Target, a GNAT-family acetyltransferase from Abiotrophia defectiva: MEKLDLVPIGSALINEQELRRFNCGNQNINDFLVFQARQFDIDNRAATFLLLKKRELLGFYTLVVGELEVKNTEEQCLIQRPYVNLAYFAIDEKYHHKGYGKVMMGEVFQSVAVISFYAGVEIIYLEAVDDSVQFYEKLGFKLFKPKRRPELMQCDTSKIEFPMFITVKTLYQNNYYGYLQNYVRNTIEK

Starting design, a 65-residue minibinder: MSAKELLLELIELMGRAVLSDRETREASEAARIIFRALRSGVVTDEAAEYAREIVRRFRRKLDSQ

The predicted pose of the binder on its target:
């Protein structure tokens, strides 16, 4: 793999024309990137990160924090479980099937592992279109049926989407601890 | 072993050792304690010793699997 950069939306390393040229094959996702992602980031509503090869946009992902309702069988009640919602995760069509999705998910896993040092986070949640379910399953995500879906993910009713999750514990146990170690090495001076 | 080295060790053990749910929570607690102490700039002897004991115990588990 050539060297890749991960930068927040609005970075000087990428220009507006590169955002407009991005095409993952889903126009609603392309439109979010162009028209909404920066404002949501400025407003602290959702954080968007861009994966670059030199100065070319390969893909992006968007993270939002929230809570999910789950049944507590011991107490026979619903409780709120803290999560990170992977609201958008997209690779440009010209880079599909070249392993960049797995690389970008590694960055997501590192980000969430770091967040878990600052705040309570139990799972990463996403909603997959049908032809992406196997991709996420190979990365350790599992299908489930939540009580309610996050509102940000309900922007298009024309596609059937499947809720999936992976636990933060699983991230530690599935060889992703190295990303967190690199974060510690690079950000803790002592 | 420095506090930073203890944190790196805890992270490795959480990924490599076969730990029960209770043991995973214990290791995660130790890692968070050390991480927050490093960020604050003050790592007490008590925090470091707690983390060292967790590392020692779980290193033995990893070595035995």
């Amino acid at each position: 793999m050539e060297k890749l950069d991960l930068v927040p939306i609005g970075s000087a390393l990428i220009n507006e024309q590169e955002l407009r040229r991005f095409n993952c094959g889903n126009q609603n996702i392309n439109d979010f990137l162009v028209f909404q992602a920066r404002q949501f980031d400025i407003d602290n509503r959702a954080a968007t990160f861009l994966l670059l090869k030199k100065r070319e946009l390969l893909g992006f992902y968007t993270l939002v924090v929230g809570e999910l309702e789950v049944k507590n069988t011991e107490e026979q009640c619903l409780i709120q479980r803290p999560y990170v919602n992977l609201a958008y995760f997209a690779i440009d069509e010209k880079y599909h099937h070249k392993g960049y999705g797995k690389v970008m998910m590694g960055e997501v896993f590192q980000s969430v592992a770091v967040i878990s040092f600052y705040a309570g986070v139990e799972i990463i949640y996403l909603e997959a279109v049908d032809d992406s379910v196997q991709f996420y399953e190979k990365l350790g995500f599992k299908l489930f049926k939540p009580k309610r879906r996050p509102e940000l993910m309900q922007c298009d009713t024309s596609k059937i989407e499947f809720p999936m999750f992976i636990t933060v514990k699983t991230l530690y146990q599935n060889n992703y601890y190295g990303y967190l170690q690199n974060y510690v090495r690079n950000t803790i001076e002592k | 072993m420095s506090a930073k080295e203890l944190l790196l060790e805890l992270i490795e053990l959480m990924g490599r050792a076969v730990l029960s749910d209770r043991e995973t929570r214990e290791a995660s607690e130790a890692a968070r304690i050390i991480f927050r102490a490093l960020r604050s700039g003050v790592v007490t002897d008590e925090a470091a010793e707690y983390a060292r004991e967790i590392v020692r115990r779980f290193r033995r588990k990893l070595d035995s699997q």

The site on the target is mostly helical. It comprises S116, F117 and Y118, a series of aromatic, aliphatic and polar side chains from K169 to R185, and the loop residues E122, I188, E189 and K190. The binder faces it with helices 1 and 2. Each variant is built on the baseline, the best design so far, and compared with it. All structures and effects are computational predictions, and none has been confirmed by experiment.

V42→N, in a binder loop, leaves predicted affinity about the same. Neither valine nor asparagine keeps a steady contact with the target, which probably explains why the switch to a polar side chain matters so little. The starting design remains the baseline.

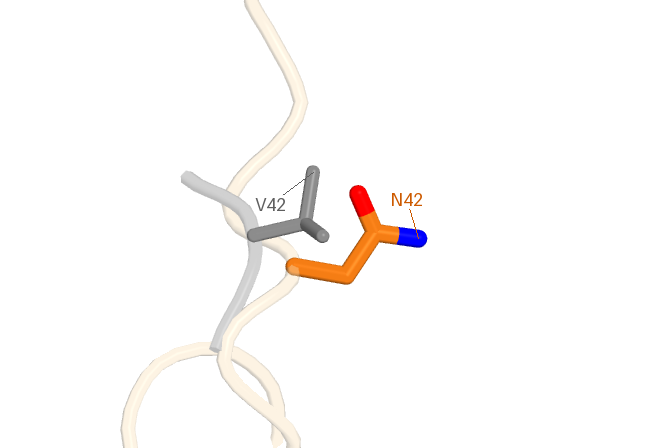
V42→N, with the old side chain in gray and the new one in orange; target residues, blue in other close-ups, are too distant to be drawn. These views use one predicted model apiece and draw its polar contacts as dashes; some don't hold up in repeat predictions, and the text doesn't count them.

L38→F, in helix 2, gives a far poorer predicted binder and is dropped. Leucine rests against target I188, whereas the phenylalanine variant cannot be placed on the target with confidence. The larger, rigid ring may not fit beside this target loop, although no reliable structure is available to show a clash.

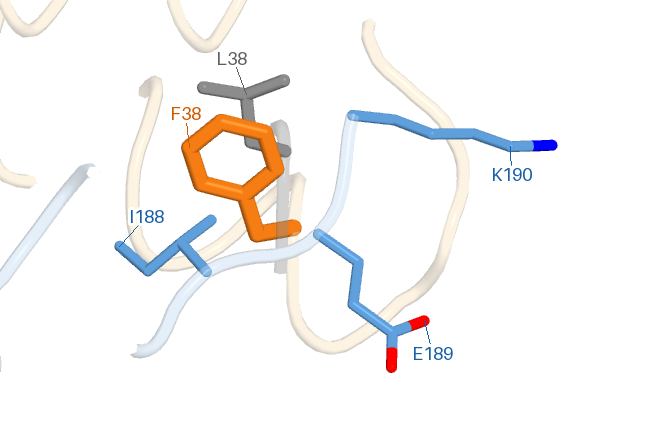
L38→F beside target I188, E189 and K190.

G15→S, in helix 1, is expected to reduce affinity. Glycine only grazes target Y172, Q173 and Y177, and with serine the binding arrangement becomes uncertain. One reading is that the absence of a side chain lets the helix approach the target closely here. The baseline keeps G15.

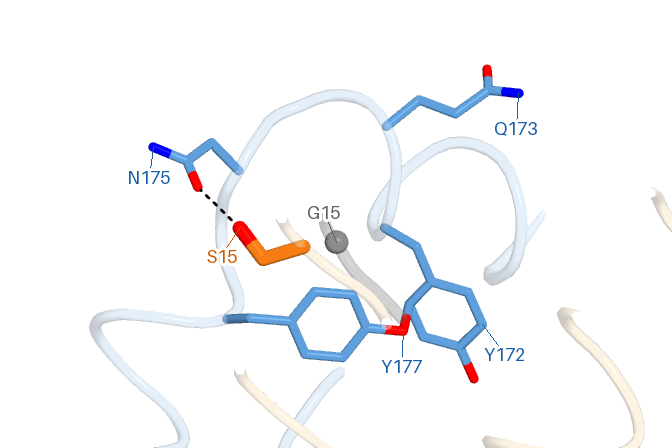
G15→S with target Y172, Q173, N175 and Y177.

The helix 2 edit F35→A is predicted to destabilize the complex and is not kept. Phenylalanine lies against an aromatic cluster formed by target F117, Y118 and Y183, while the alanine variant has no well-defined placement. A methyl group presumably covers too little of this surface to replace the ring.

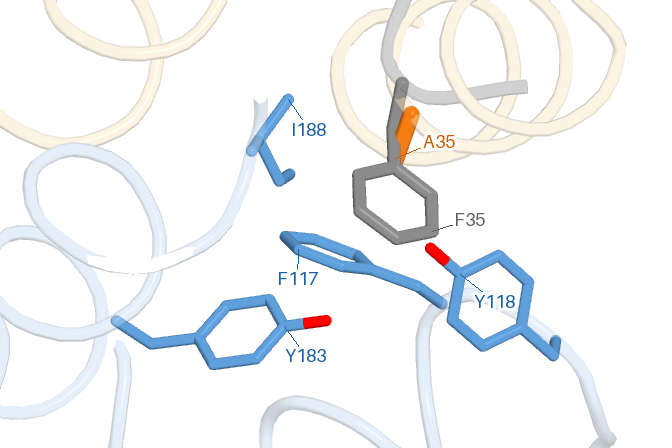
F35→A with target F117, Y118, Y183 and I188.

A large loss of predicted affinity follows from I11→R in helix 1. Isoleucine nestles among target F117, Y177, L180 and Q181, a largely hydrophobic patch. Arginine yields no dependable model of the complex, plausibly because its long, charged side chain is costly to bury there. The edit is discarded.

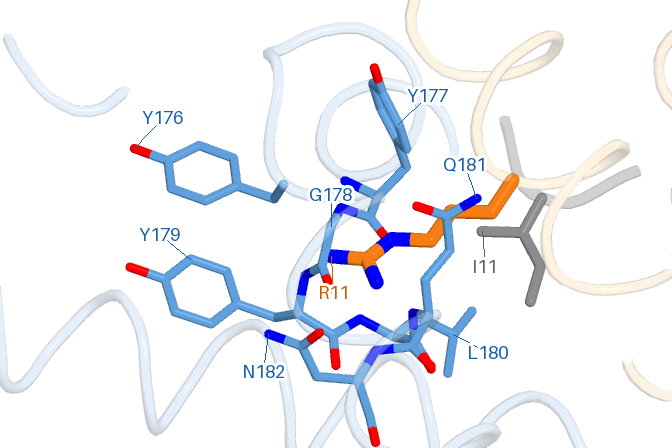
I11→R laid onto the baseline's pose, with target residues Y176 through N182.

I11→A, at the same position, is also a far poorer predicted binder, so isoleucine stays. How the alanine variant docks is unresolved. Since alanine adds neither charge nor bulk, the result suggests that the patch around target Y177 and L180 needs to be filled by a nonpolar side chain of sufficient size.

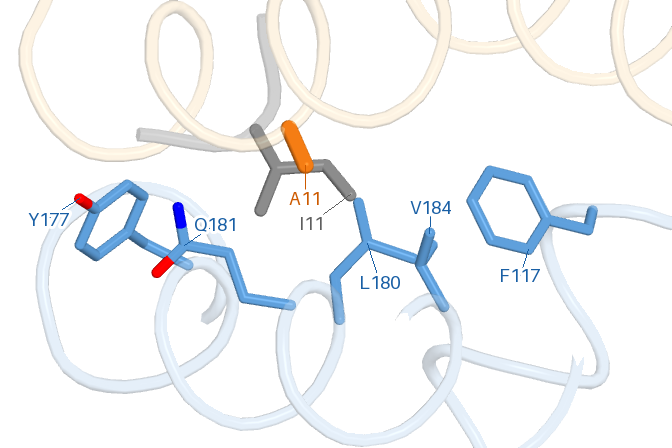
I11→A with target F117, Y177, L180, Q181 and V184.

L8→D, about a turn earlier in helix 1, is predicted to destabilize the complex severely. Leucine contacts target Q181, V184 and R185, and its backbone forms a hydrogen bond with Q181. With aspartate, no binding mode emerges clearly. Although target R185 offers an opposite charge, a short carboxylate appears to be a poor substitute for leucine's nonpolar surface. L8 is retained.

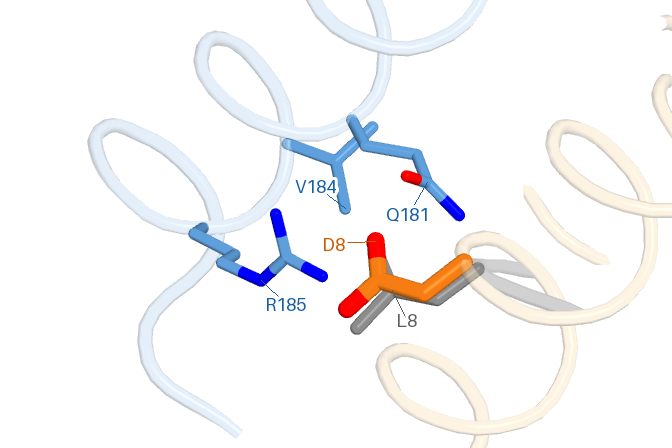
L8→D laid onto the baseline's pose, with target Q181, V184 and R185.

T24→E, in helix 2, makes no appreciable difference to expected affinity. Threonine touches target K169. Glutamate keeps that contact and adds a salt bridge to K169 and a hydrogen bond to target Q173, while binder R39 gains a hydrogen bond to target Y118. The cost of removing water from these polar groups may cancel their benefit. The baseline is unchanged.

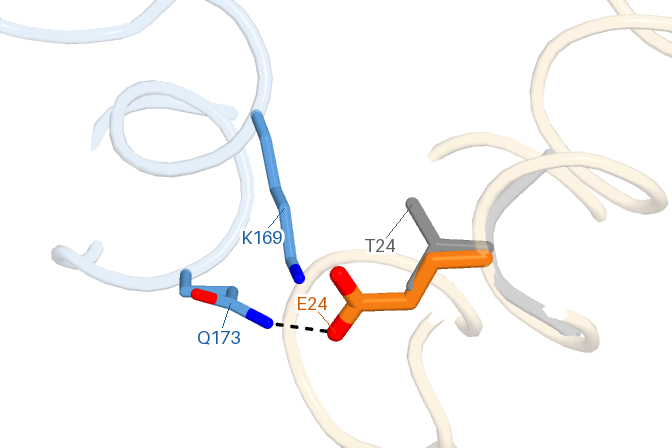
T24→E with target K169 and Q173.

With K4→R, near the start of helix 1, predicted binding stays at about the baseline level. Lysine lies along target I188 and K190 and donates a hydrogen bond to the I188 backbone. Arginine preserves these interactions and also reaches target R185, both packing against it and bonding to its backbone. Either long, basic side chain seems adequate, and the edit is not carried forward.

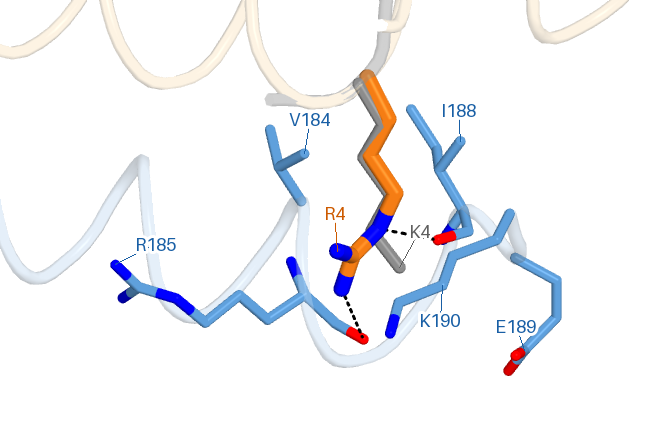
K4→R with target V184, R185, I188, E189 and K190.

T24→F is expected to enhance affinity greatly, and this variant becomes the baseline. Where threonine meets only target K169, phenylalanine meets both K169 and Y172. The ring probably suits the surface formed by the lysine's aliphatic stem and the tyrosine's aromatic group.

Contacts also shift elsewhere. In helix 2, binder A31 now touches target F117, and binder R39 forms a hydrogen bond with target Y118. In helix 1, binder L8 loses its backbone hydrogen bond to target Q181, and binder E12 and R16 lose contact with target Y177. The predicted gain comes despite these losses.

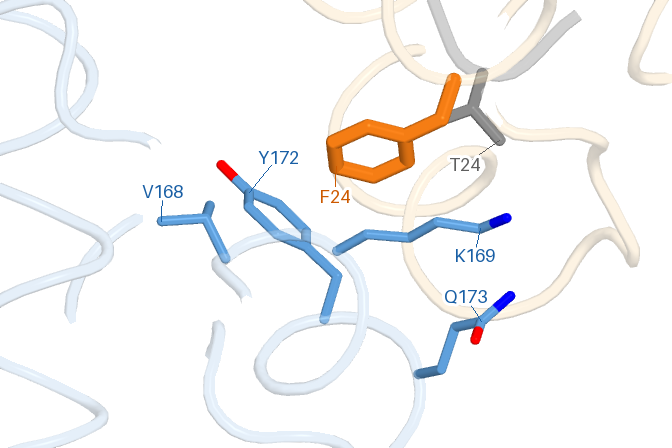
T24→F with target V168, K169, Y172 and Q173.

R39→K, in helix 2, produces a better predicted binder and joins T24→F in the baseline. Arginine leans on target Y118 and forms a hydrogen bond with it, whereas lysine lies against target I188. The slimmer side chain may sit more comfortably by that nonpolar loop residue, but the contacts alone do not explain why the exchange is favorable.

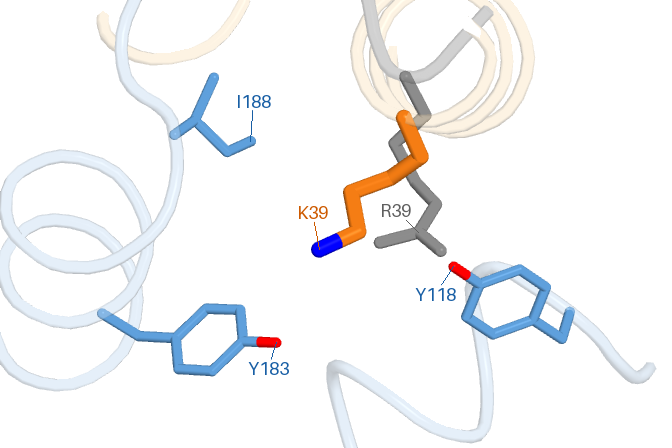
R39→K with target Y118, Y183 and I188.

F24→T, which restores the original residue while keeping K39, is expected to reduce affinity sharply. Threonine still touches target K169 but no longer reaches Y172. At the other end of the interface, binder K4 loses its packing with target V184 and R185 and its hydrogen bond to the R185 backbone. The ring thus appears to remain important alongside K39, and F24 stays.

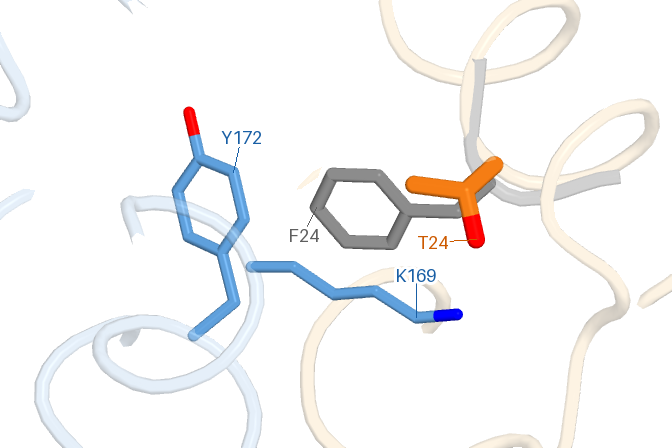
F24→T with target K169 and Y172.

G15→Q is predicted to destabilize the complex strongly and is rejected. In place of glycine's faint contacts, glutamine presses on target Y172 and forms hydrogen bonds with target Q181 and the Y177 backbone. Binder I11, however, loses contact with target Y177. Taken with the serine result, this suggests that a side chain at position 15 disturbs the seating of helix 1, at a cost that new hydrogen bonds do not repay.

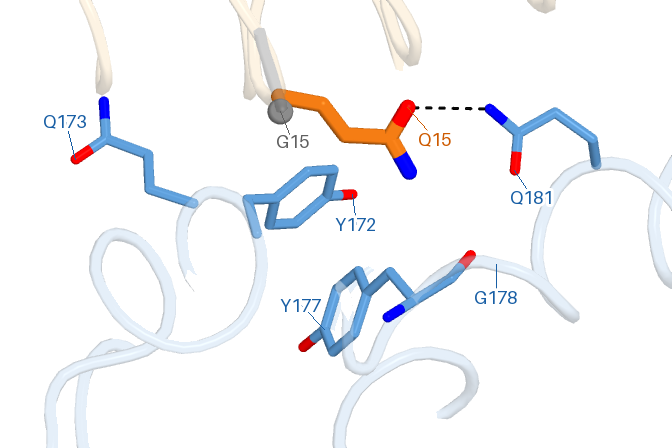
G15→Q with target Y172, Q173, Y177, G178 and Q181.

L19→I, in the loop between helices 1 and 2, is essentially neutral for predicted affinity. Both residues bond to target K169 through their backbone, an interaction that should depend little on side-chain branching. Binder M14 gains a backbone hydrogen bond to target Q173 and binder F24 reaches target V168, with no evident benefit. The baseline keeps leucine.

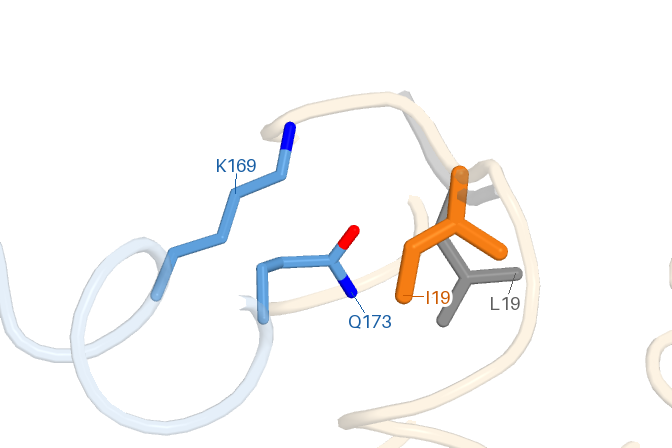
L19→I with target K169 and Q173.

F24→V results in a far poorer predicted binder and is not adopted. Valine has no lasting contact with the target, giving up the ring's packing against both K169 and Y172. Binder K4 again loses its interactions with target V184 and R185. Hydrophobic character alone therefore seems insufficient at position 24, where the reach or flat shape of the ring probably matters.

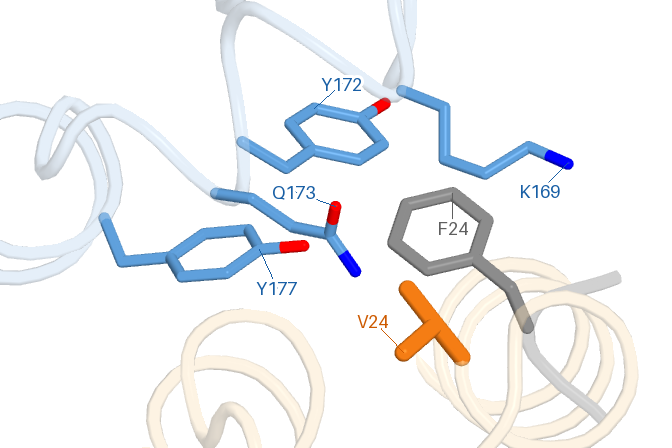
F24→V with target K169, Y172, Q173 and Y177.

The best design overall is T24→F/R39→K. It is a far better predicted binder than the starting design, and its interface is modelled with confidence. The helix 1 contacts with target Y177 and Q181 that are lost with T24→F alone are present in this model.

Final sequence: MSAKELLLELIELMGRAVLSDREFREASEAARIIFRALKSGVVTDEAAEYAREIVRRFRRKLDSQ

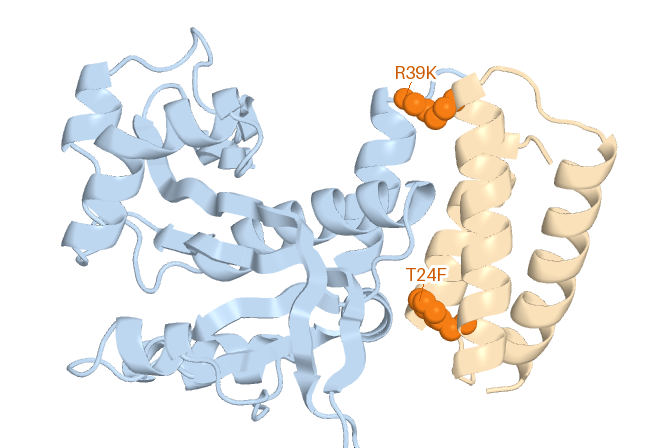
The whole final complex, with the target in pale blue, the binder in pale orange and the side chains from T24→F/R39→K as orange spheres.

Against this target, the predictions favor well-fitted nonpolar side chains on both binder helices. Helix 1 relies on aliphatic residues, with L8 against target V184 and R185 and I11 against target Y177, L180 and Q181. Glycine is preferred at position 15. Helix 2 relies on aromatic rings, with F24 against target K169 and Y172 and F35 against target F117, Y118 and Y183. Near target I188, leucine is favored over phenylalanine at binder position 38, and lysine over arginine at 39. Binder positions 4, 19 and 42 tolerate the substitutions tried.

The predictions disfavor aspartate at binder position 8, arginine at 11, small side chains at 11, 24 or 35, and added bulk at 15 or 38. Extra hydrogen bonds and salt bridges do not by themselves raise predicted affinity in these variants, and the largest modelled gain comes from extending an aromatic side chain to target Y172.